Scientist: The target is a regulatory protein from Gammaproteobacteria: MENLKHIIDSLGAAKVADLCGLSVRAVYKWRTSNSLPRTEYTGETRYSEILSQALEGSVSAEEIRHFSKPIKSGSAIIA

The starting design is an antibody Fv: VH: QVQLVQSGAEVKKPGASVKVSCKASGYSSIIDVVHWVRQAPGQGLEWIGKIDLRTGRTHFNQKFEDRATLTVDRSTSTVYMELSSLRSEDTAVYYCAKATPGNDLYWGQGTTVTVSS VL: DIQMTQSPSSLSASVGDRVTITCRTSGNVYKFLAWYQQKPGKAPKLLIYNAKNLADAVPSRFSGSGSGTDYTLTISSLQPEDFATYYCQHRSSTTVTFGGGTKVEIK

Modelled complex:
Amino acid sequence: MENLKHIIDSLGAAKVADLCGLSVRAVYKWRTSNSLPRTEYTGETRYSEILSQALEGSVSAEEIRHFSKPIKSGSAIIA
Amino acid sequence: QVQLVQSGAEVKKPGASVKVSCKASGYSSIIDVVHWVRQAPGQGLEWIGKIDLRTGRTHFNQKFEDRATLTVDRSTSTVYMELSSLRSEDTAVYYCAKATPGNDLYWGQGTTVTVSS
Amino acid sequence: DIQMTQSPSSLSASVGDRVTITCRTSGNVYKFLAWYQQKPGKAPKLLIYNAKNLADAVPSRFSGSGSGTDYTLTISSLQPEDFATYYCQHRSSTTVTFGGGTKVEIK
């Protein structure tokens, strides 16, 4: 099953951090939560497009956003 | 290890079609994509399109979208590139190239396609 | 679609020279830029990926730099085996674009 954790493990957290302009710690937070930040869903960031590009389009940006959506009970986005 | 073996040279007349095969043996991964690239004599590299071997999803250079077809036989890990309505300017070496998570492309040996009257 | 302008189209240099090849893109490629070497009758060989990372088994005299729309391949001390044509390449999630190539000739 494709999920954000598997994508990060496949590409490597250091590579993802470099491509996205983030710290490795931030990428590990994505891996742990299996979710992208709220900014990705507001259109403020394009991390899913960067990940899809690094994957040669094997997983689309839309697919990545779909299965990386923060869930209500576990999401810091929902106060 | 990834190994790509392409079918042999082809000679075609204008208006015909050509179908080039590329057997991509080796271990598959989350990235399982084969690109097709051609190079006319004395010219640069030109990307034709790509196919995802897991899903069959394709993307094409707009120049080739109406004439090129990419298919995969998953049981043999073989990709096929078909180019229709051939013209003399389609004379080129055609390469398949497999993407990997390691950022490398593994290239086939090339297939010469000659289009002449 | 991203357009890529590679310069120069050809150059001549002596063994030991520092050689610089540039690639300008019509839009930001976010470091998704590679450099390939091609010798006559052979498939292209990856030299540099993600703008600056040296591919496996590539000599350290090759380096890549740049960001945004301006990228550079440098050969710090040209060797006889570096006689080849060099291409920049951008890959997006859907498409691939090559530069027009730079032929490097040894004087």

How does it sit?

Colleague: These structures are models, and every effect on binding is a computed judgment of the interface, not a measurement. Numbering runs sequentially along each chain.

VH I30 lies against the target's helical H6, I7, S10 and L55, and VH I31 against L55 and E56. VL F32 covers target L19, I50, Q53 and A54. The target's loop residue E56 meets VH H35, VH K50 and VL R91, while VH R54 and VL K52 form salt bridges with target E2 and D18. This is our baseline.

Scientist: Will the target be bound less tightly after VH R54→F?

Colleague: Yes, less tightly, by prediction. This CDR-H2 arginine pairs with target E2, which an uncharged ring cannot do. The mutant has no reliable placement, so the lost charge is only a plausible cause.

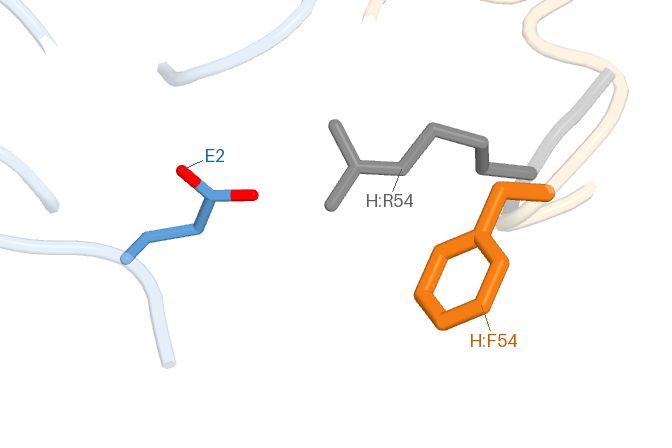
VH R54→F laid onto the baseline's pose near target E2, with the old side chain gray, the new one orange and the target blue. The close-ups each come from a single predicted structure, whose polar contacts are dashed; the discussion ignores those that don't recur across predictions.

Scientist: Tell me plainly whether VH D52→N + VL S93→N helps or harms binding.

Colleague: Neither, really, in the model. VH position 52 just grazes target S58 with either residue. In CDR-L3, the asparagine trades serine's contact with target S52 for contact with Q53 and G57, including a hydrogen bond to the Q53 backbone. VH A99 loses touch with target E56, so gains and losses may cancel.

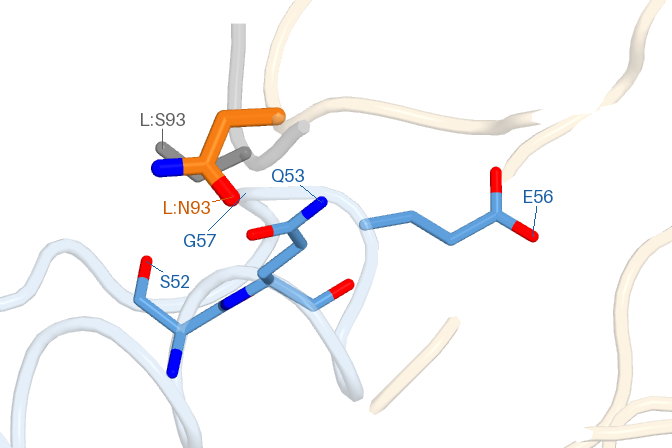
VL S93→N beside target S52, Q53, E56 and G57.

Scientist: Does VL S92→K weaken binding?

Colleague: Yes, it is predicted to. The CDR-L3 serine only brushes target Q53, and with lysine the model cannot settle on a pose. A long, charged side chain may fit poorly between VL R91 and S93, which both engage the target.

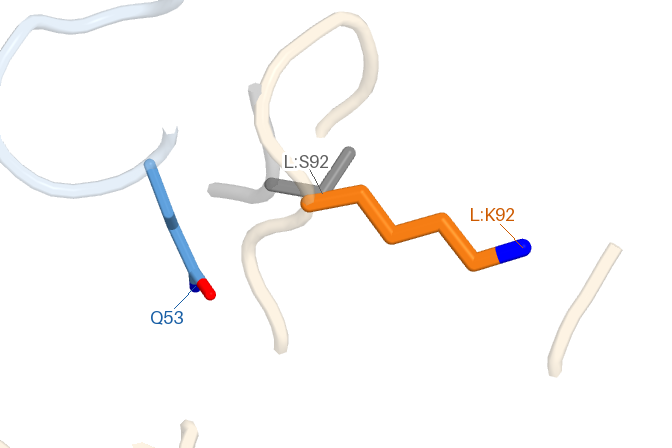
VL S92→K near target Q53.

Scientist: Does VH R54→L make the Fv bind better?

Colleague: No, predicted binding is worse. The salt bridge to target E2 goes and leucine finds no lasting partner, although VH V33 gains contact with target E56. Aromatic and aliphatic replacements both lose, suggesting that this spot prefers a charged or hydrogen-bonding side chain.

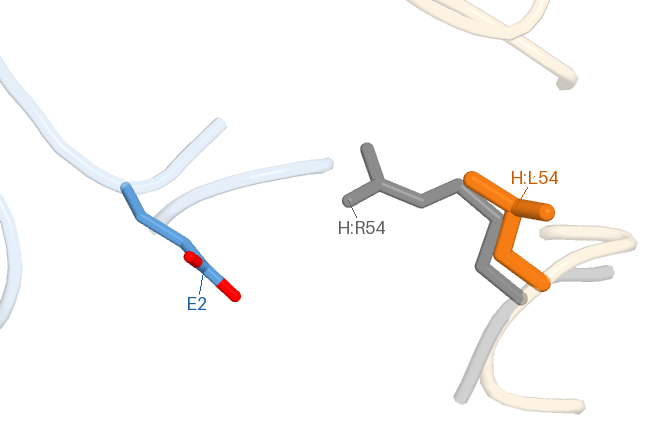
VH R54→L near target E2.

Scientist: Is the target held less tightly after VH P101→Y?

Colleague: No, about equally tightly in the prediction. The CDR-H3 proline skims target S10 and K15. Tyrosine rests against S10 and hydrogen-bonds to K15 through its own backbone, and VH V33 reaches target E56. A large ring seems to fit, but the added contact brings no clear benefit.

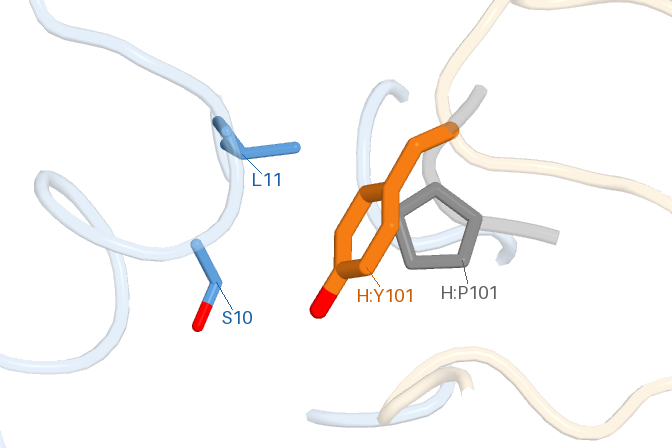
VH P101→Y beside target S10 and L11.

Scientist: Does VH I30→L + VL H90→N help or harm?

Colleague: It harms predicted binding. I30 in CDR-H1 nestles against target H6, I7, S10 and L55, whereas H90 in CDR-L3 hardly reaches target Q53. The mutant's pose is uncertain. Leucine's different branching could spoil the fit, or the histidine could be supporting its loop; I cannot separate the two.

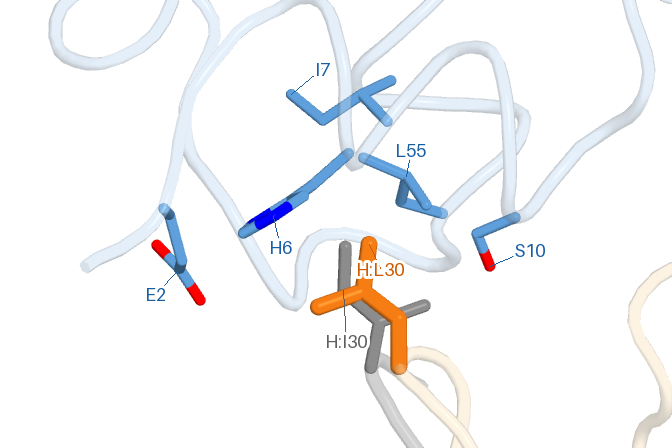
VH I30→L among target E2, H6, I7, S10 and L55.

Scientist: Does VL S93→K weaken binding?

Colleague: No, computed binding looks unaffected. Lysine keeps serine's contact with target S52, adds Q53 and reaches E49 for a salt bridge. VH K50 also pairs with target E56. Exposed charge pairs often repay little more than the cost of shedding water, which may apply here.

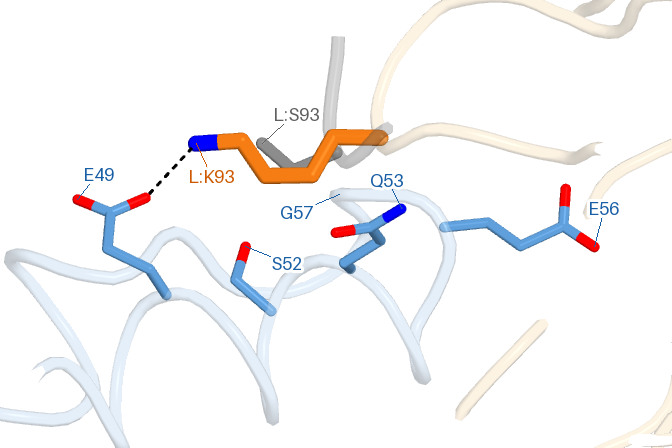
VL S93→K with target E49, S52, Q53, E56 and G57.

Scientist: Does VH D52→N alone improve binding?

Colleague: No, predicted binding stays about the same. In CDR-H2, aspartate's glancing contact with target S58 becomes a hydrogen bond from asparagine. The position appears to accept either acid or amide, and the starting design remains the baseline.

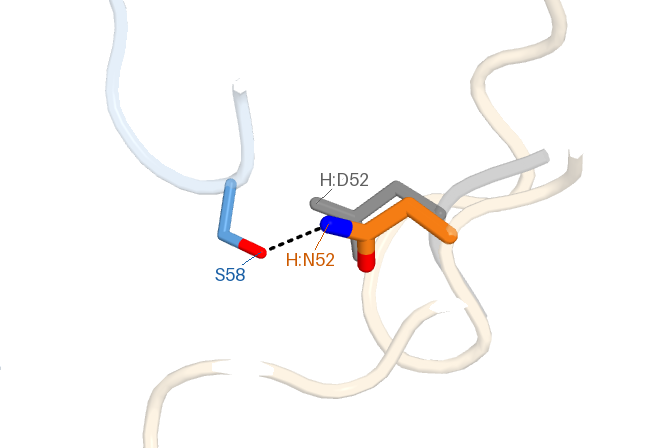
VH D52→N beside target S58.

Scientist: Will the target be bound less tightly after VH D32→N?

Colleague: No, more tightly, the model says. The CDR-H1 aspartate scarcely meets target S58, while the asparagine hydrogen-bonds to it through its own backbone. VH V33 also settles against target E56, and VH N103 against target K15. Since any backbone could offer that bond, I infer an indirect effect: removing a negative charge near E56 may let the loop sit closer. This mutant becomes the baseline.

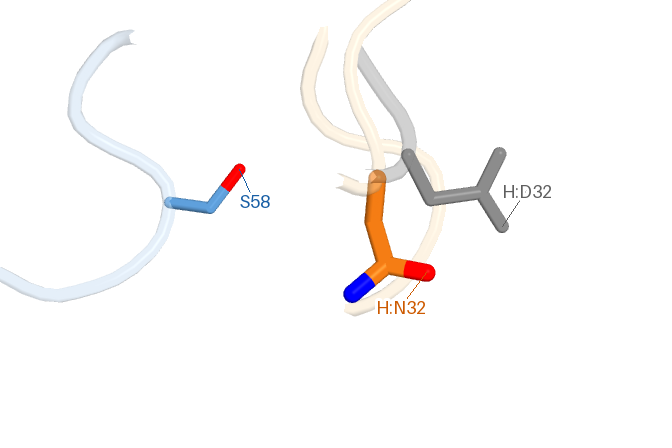
VH D32→N beside target S58.

Scientist: Tell me whether VL N53→F + VL S93→V helps or harms.

Colleague: It helps, by prediction. In this baseline, N53 in CDR-L2 only brushes target D18, and S93 lightly meets target S52, Q53, E56 and G57. Phenylalanine now lies against D18, and valine against Q53 and G57. VH P101 gains contact with target S10, and VL N50 a hydrogen bond to target K15. Even polar residues offer carbon surfaces for nonpolar side chains to cover, which may explain the gain, though neither change can be credited alone. Both carry forward.

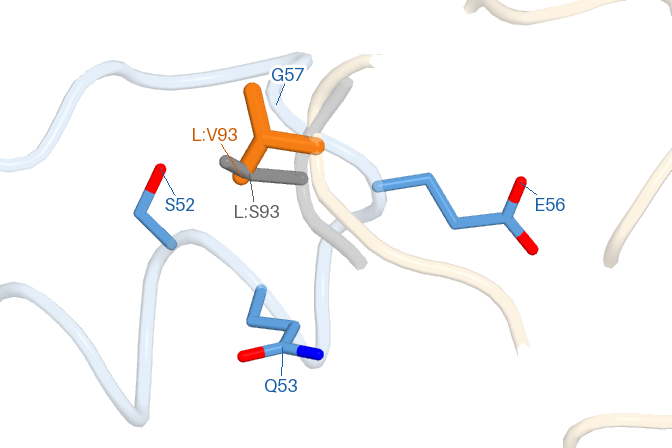
VL S93→V beside target S52, Q53, E56 and G57.

Scientist: Does VH I31→T + VL S92→Y weaken binding?

Colleague: Yes, and the predicted loss is large. I31 in CDR-H1 presses against target L55 and E56, but the smaller, polar threonine only skims them. Tyrosine makes fuller contact with target Q53 than serine does, yet neighboring VL V93 loses its packing against Q53 and G57, and VH K50 loses its bond to the E56 backbone. New contacts, including VL N50 and F53 with target K15, don't make up for it. Lost hydrophobic contact, crowding in CDR-L3, or both could be responsible.

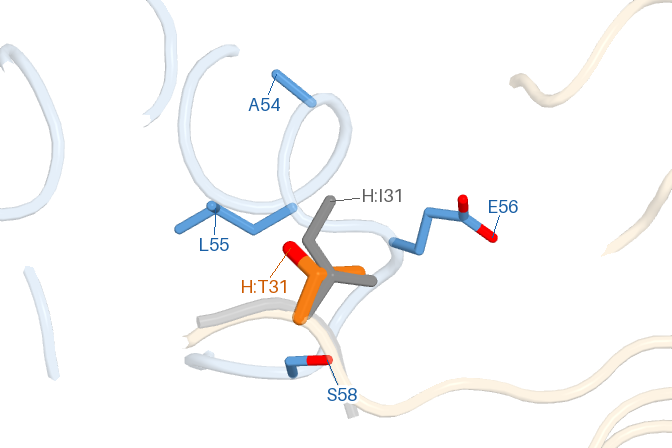
VH I31→T near target A54, L55, E56 and S58.

Scientist: Does VH L105→E make the Fv bind better?

Colleague: Yes, predicted binding goes up. Neither residue at this CDR-H3 position makes lasting contact with the target, but VL Y49, N50 and F53 now close around target K15. Glutamate might shift the loop or favor that lysine from a distance; the contacts don't establish the cause. This is the new baseline.

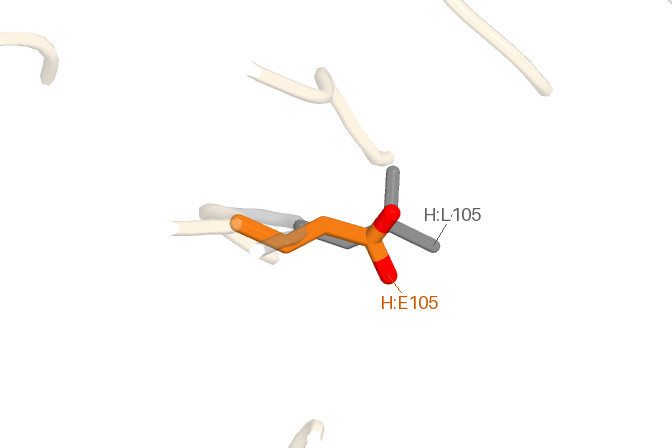
VH L105→E, with no target residue close enough to show.

Scientist: Is the target bound less tightly after VL R91→S?

Colleague: No, about equally tightly in the model. The CDR-L3 arginine's salt bridge and packing with target E56 disappear, while its backbone hydrogen bond to target Q53 survives. VH H35 and K50 also serve E56 in the baseline, perhaps making the arginine dispensable. With no gain, R91 stays.

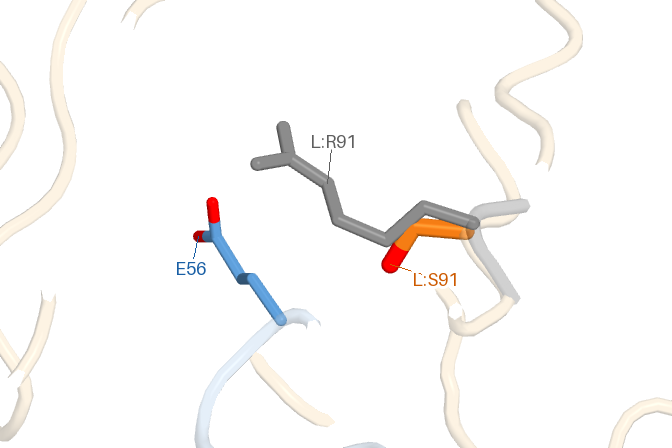
VL R91→S beside target E56.

Scientist: Does VH S28→T help or harm?

Colleague: Neither, as far as the prediction goes. Both serine and threonine at this CDR-H1 position lack persistent contact with the target, so the extra methyl group presumably has nothing to cover.

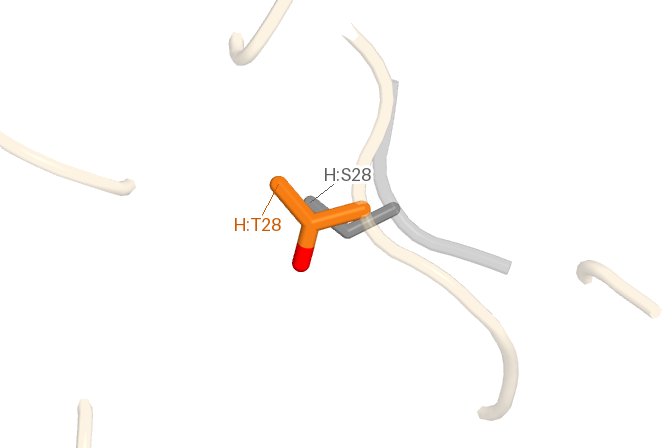
VH S28→T, with no target residue close enough to show.

Scientist: Does VH D104→L weaken binding?

Colleague: No, modelled binding looks unaffected. Neither side chain at this CDR-H3 position engages the target, but contacts shift elsewhere. VH I30 gains target S10, and VH H35 and K50 lean against target E56. Meanwhile VH N32 loses its bond to target S58, and VH P101 lets go of target S10 and K15. The exchange seems to come out even.

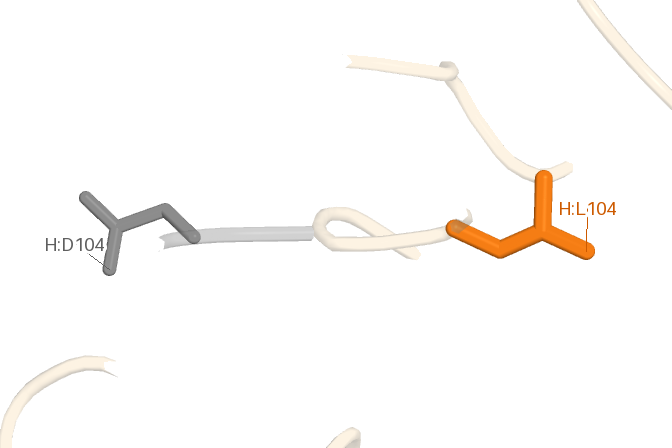
VH D104→L with the baseline laid onto the mutant's pose and no target residue close enough to show.

Scientist: Does VH R57→K improve binding?

Colleague: No, predicted binding stays about the same. This CDR-H2 change keeps the positive charge, and neither residue holds on to the target, so the baseline stands.

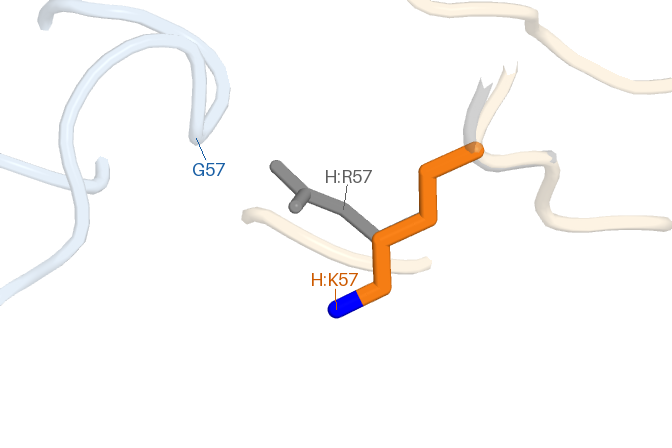
VH R57→K near target G57.

Scientist: Which design comes out best overall?

Colleague: The one carrying VH D32→N + VH L105→E + VL N53→F + VL S93→V. It is predicted to bind far better than the start, with a confidently modelled interface: VH: QVQLVQSGAEVKKPGASVKVSCKASGYSSIINVVHWVRQAPGQGLEWIGKIDLRTGRTHFNQKFEDRATLTVDRSTSTVYMELSSLRSEDTAVYYCAKATPGNDEYWGQGTTVTVSS VL: DIQMTQSPSSLSASVGDRVTITCRTSGNVYKFLAWYQQKPGKAPKLLIYNAKFLADAVPSRFSGSGSGTDYTLTISSLQPEDFATYYCQHRSVTTVTFGGGTKVEIK

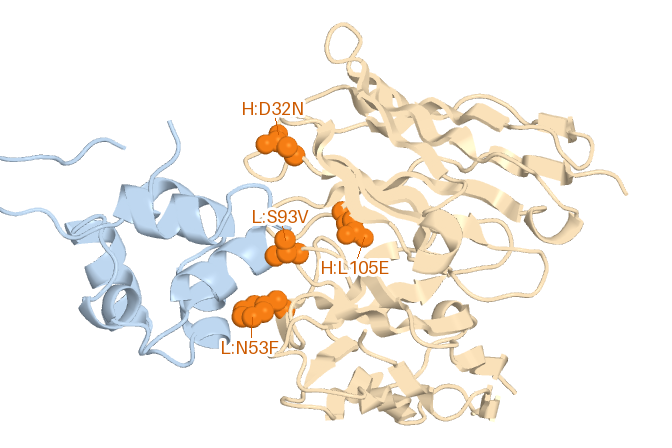
The final complex, with the target pale blue, the Fv pale orange and side chains that differ from the start as orange spheres.

Scientist: So what does this target want from a binder?

Colleague: The predictions favor hydrophobic cover on its helices: VH I30 and I31 around target L55, and VL F32 over target L19, I50, Q53 and A54. The target's loop gets polar partners, with VH H35 and K50 bonding to E56 and neutral VH N32 beside S58. Arginine is preferred at VH 54, although in the final model it bonds to the target's S58 backbone instead of pairing with E2.

Target K15 is surrounded by VL Y49, N50 and F53, and target D18 pairs with VL K31 and K52. VL F53 and V93 are favored together, and glutamate at VH 105 helps without direct contact.

The predictions argue against hydrophobic replacements at VH 54 and lysine at VL 92. They also suggest caution with VH I30, VH I31, VL H90 and tyrosine at VL 92, though those losses come from paired changes. An extra salt bridge or hydrogen bond does not by itself promise tighter predicted binding.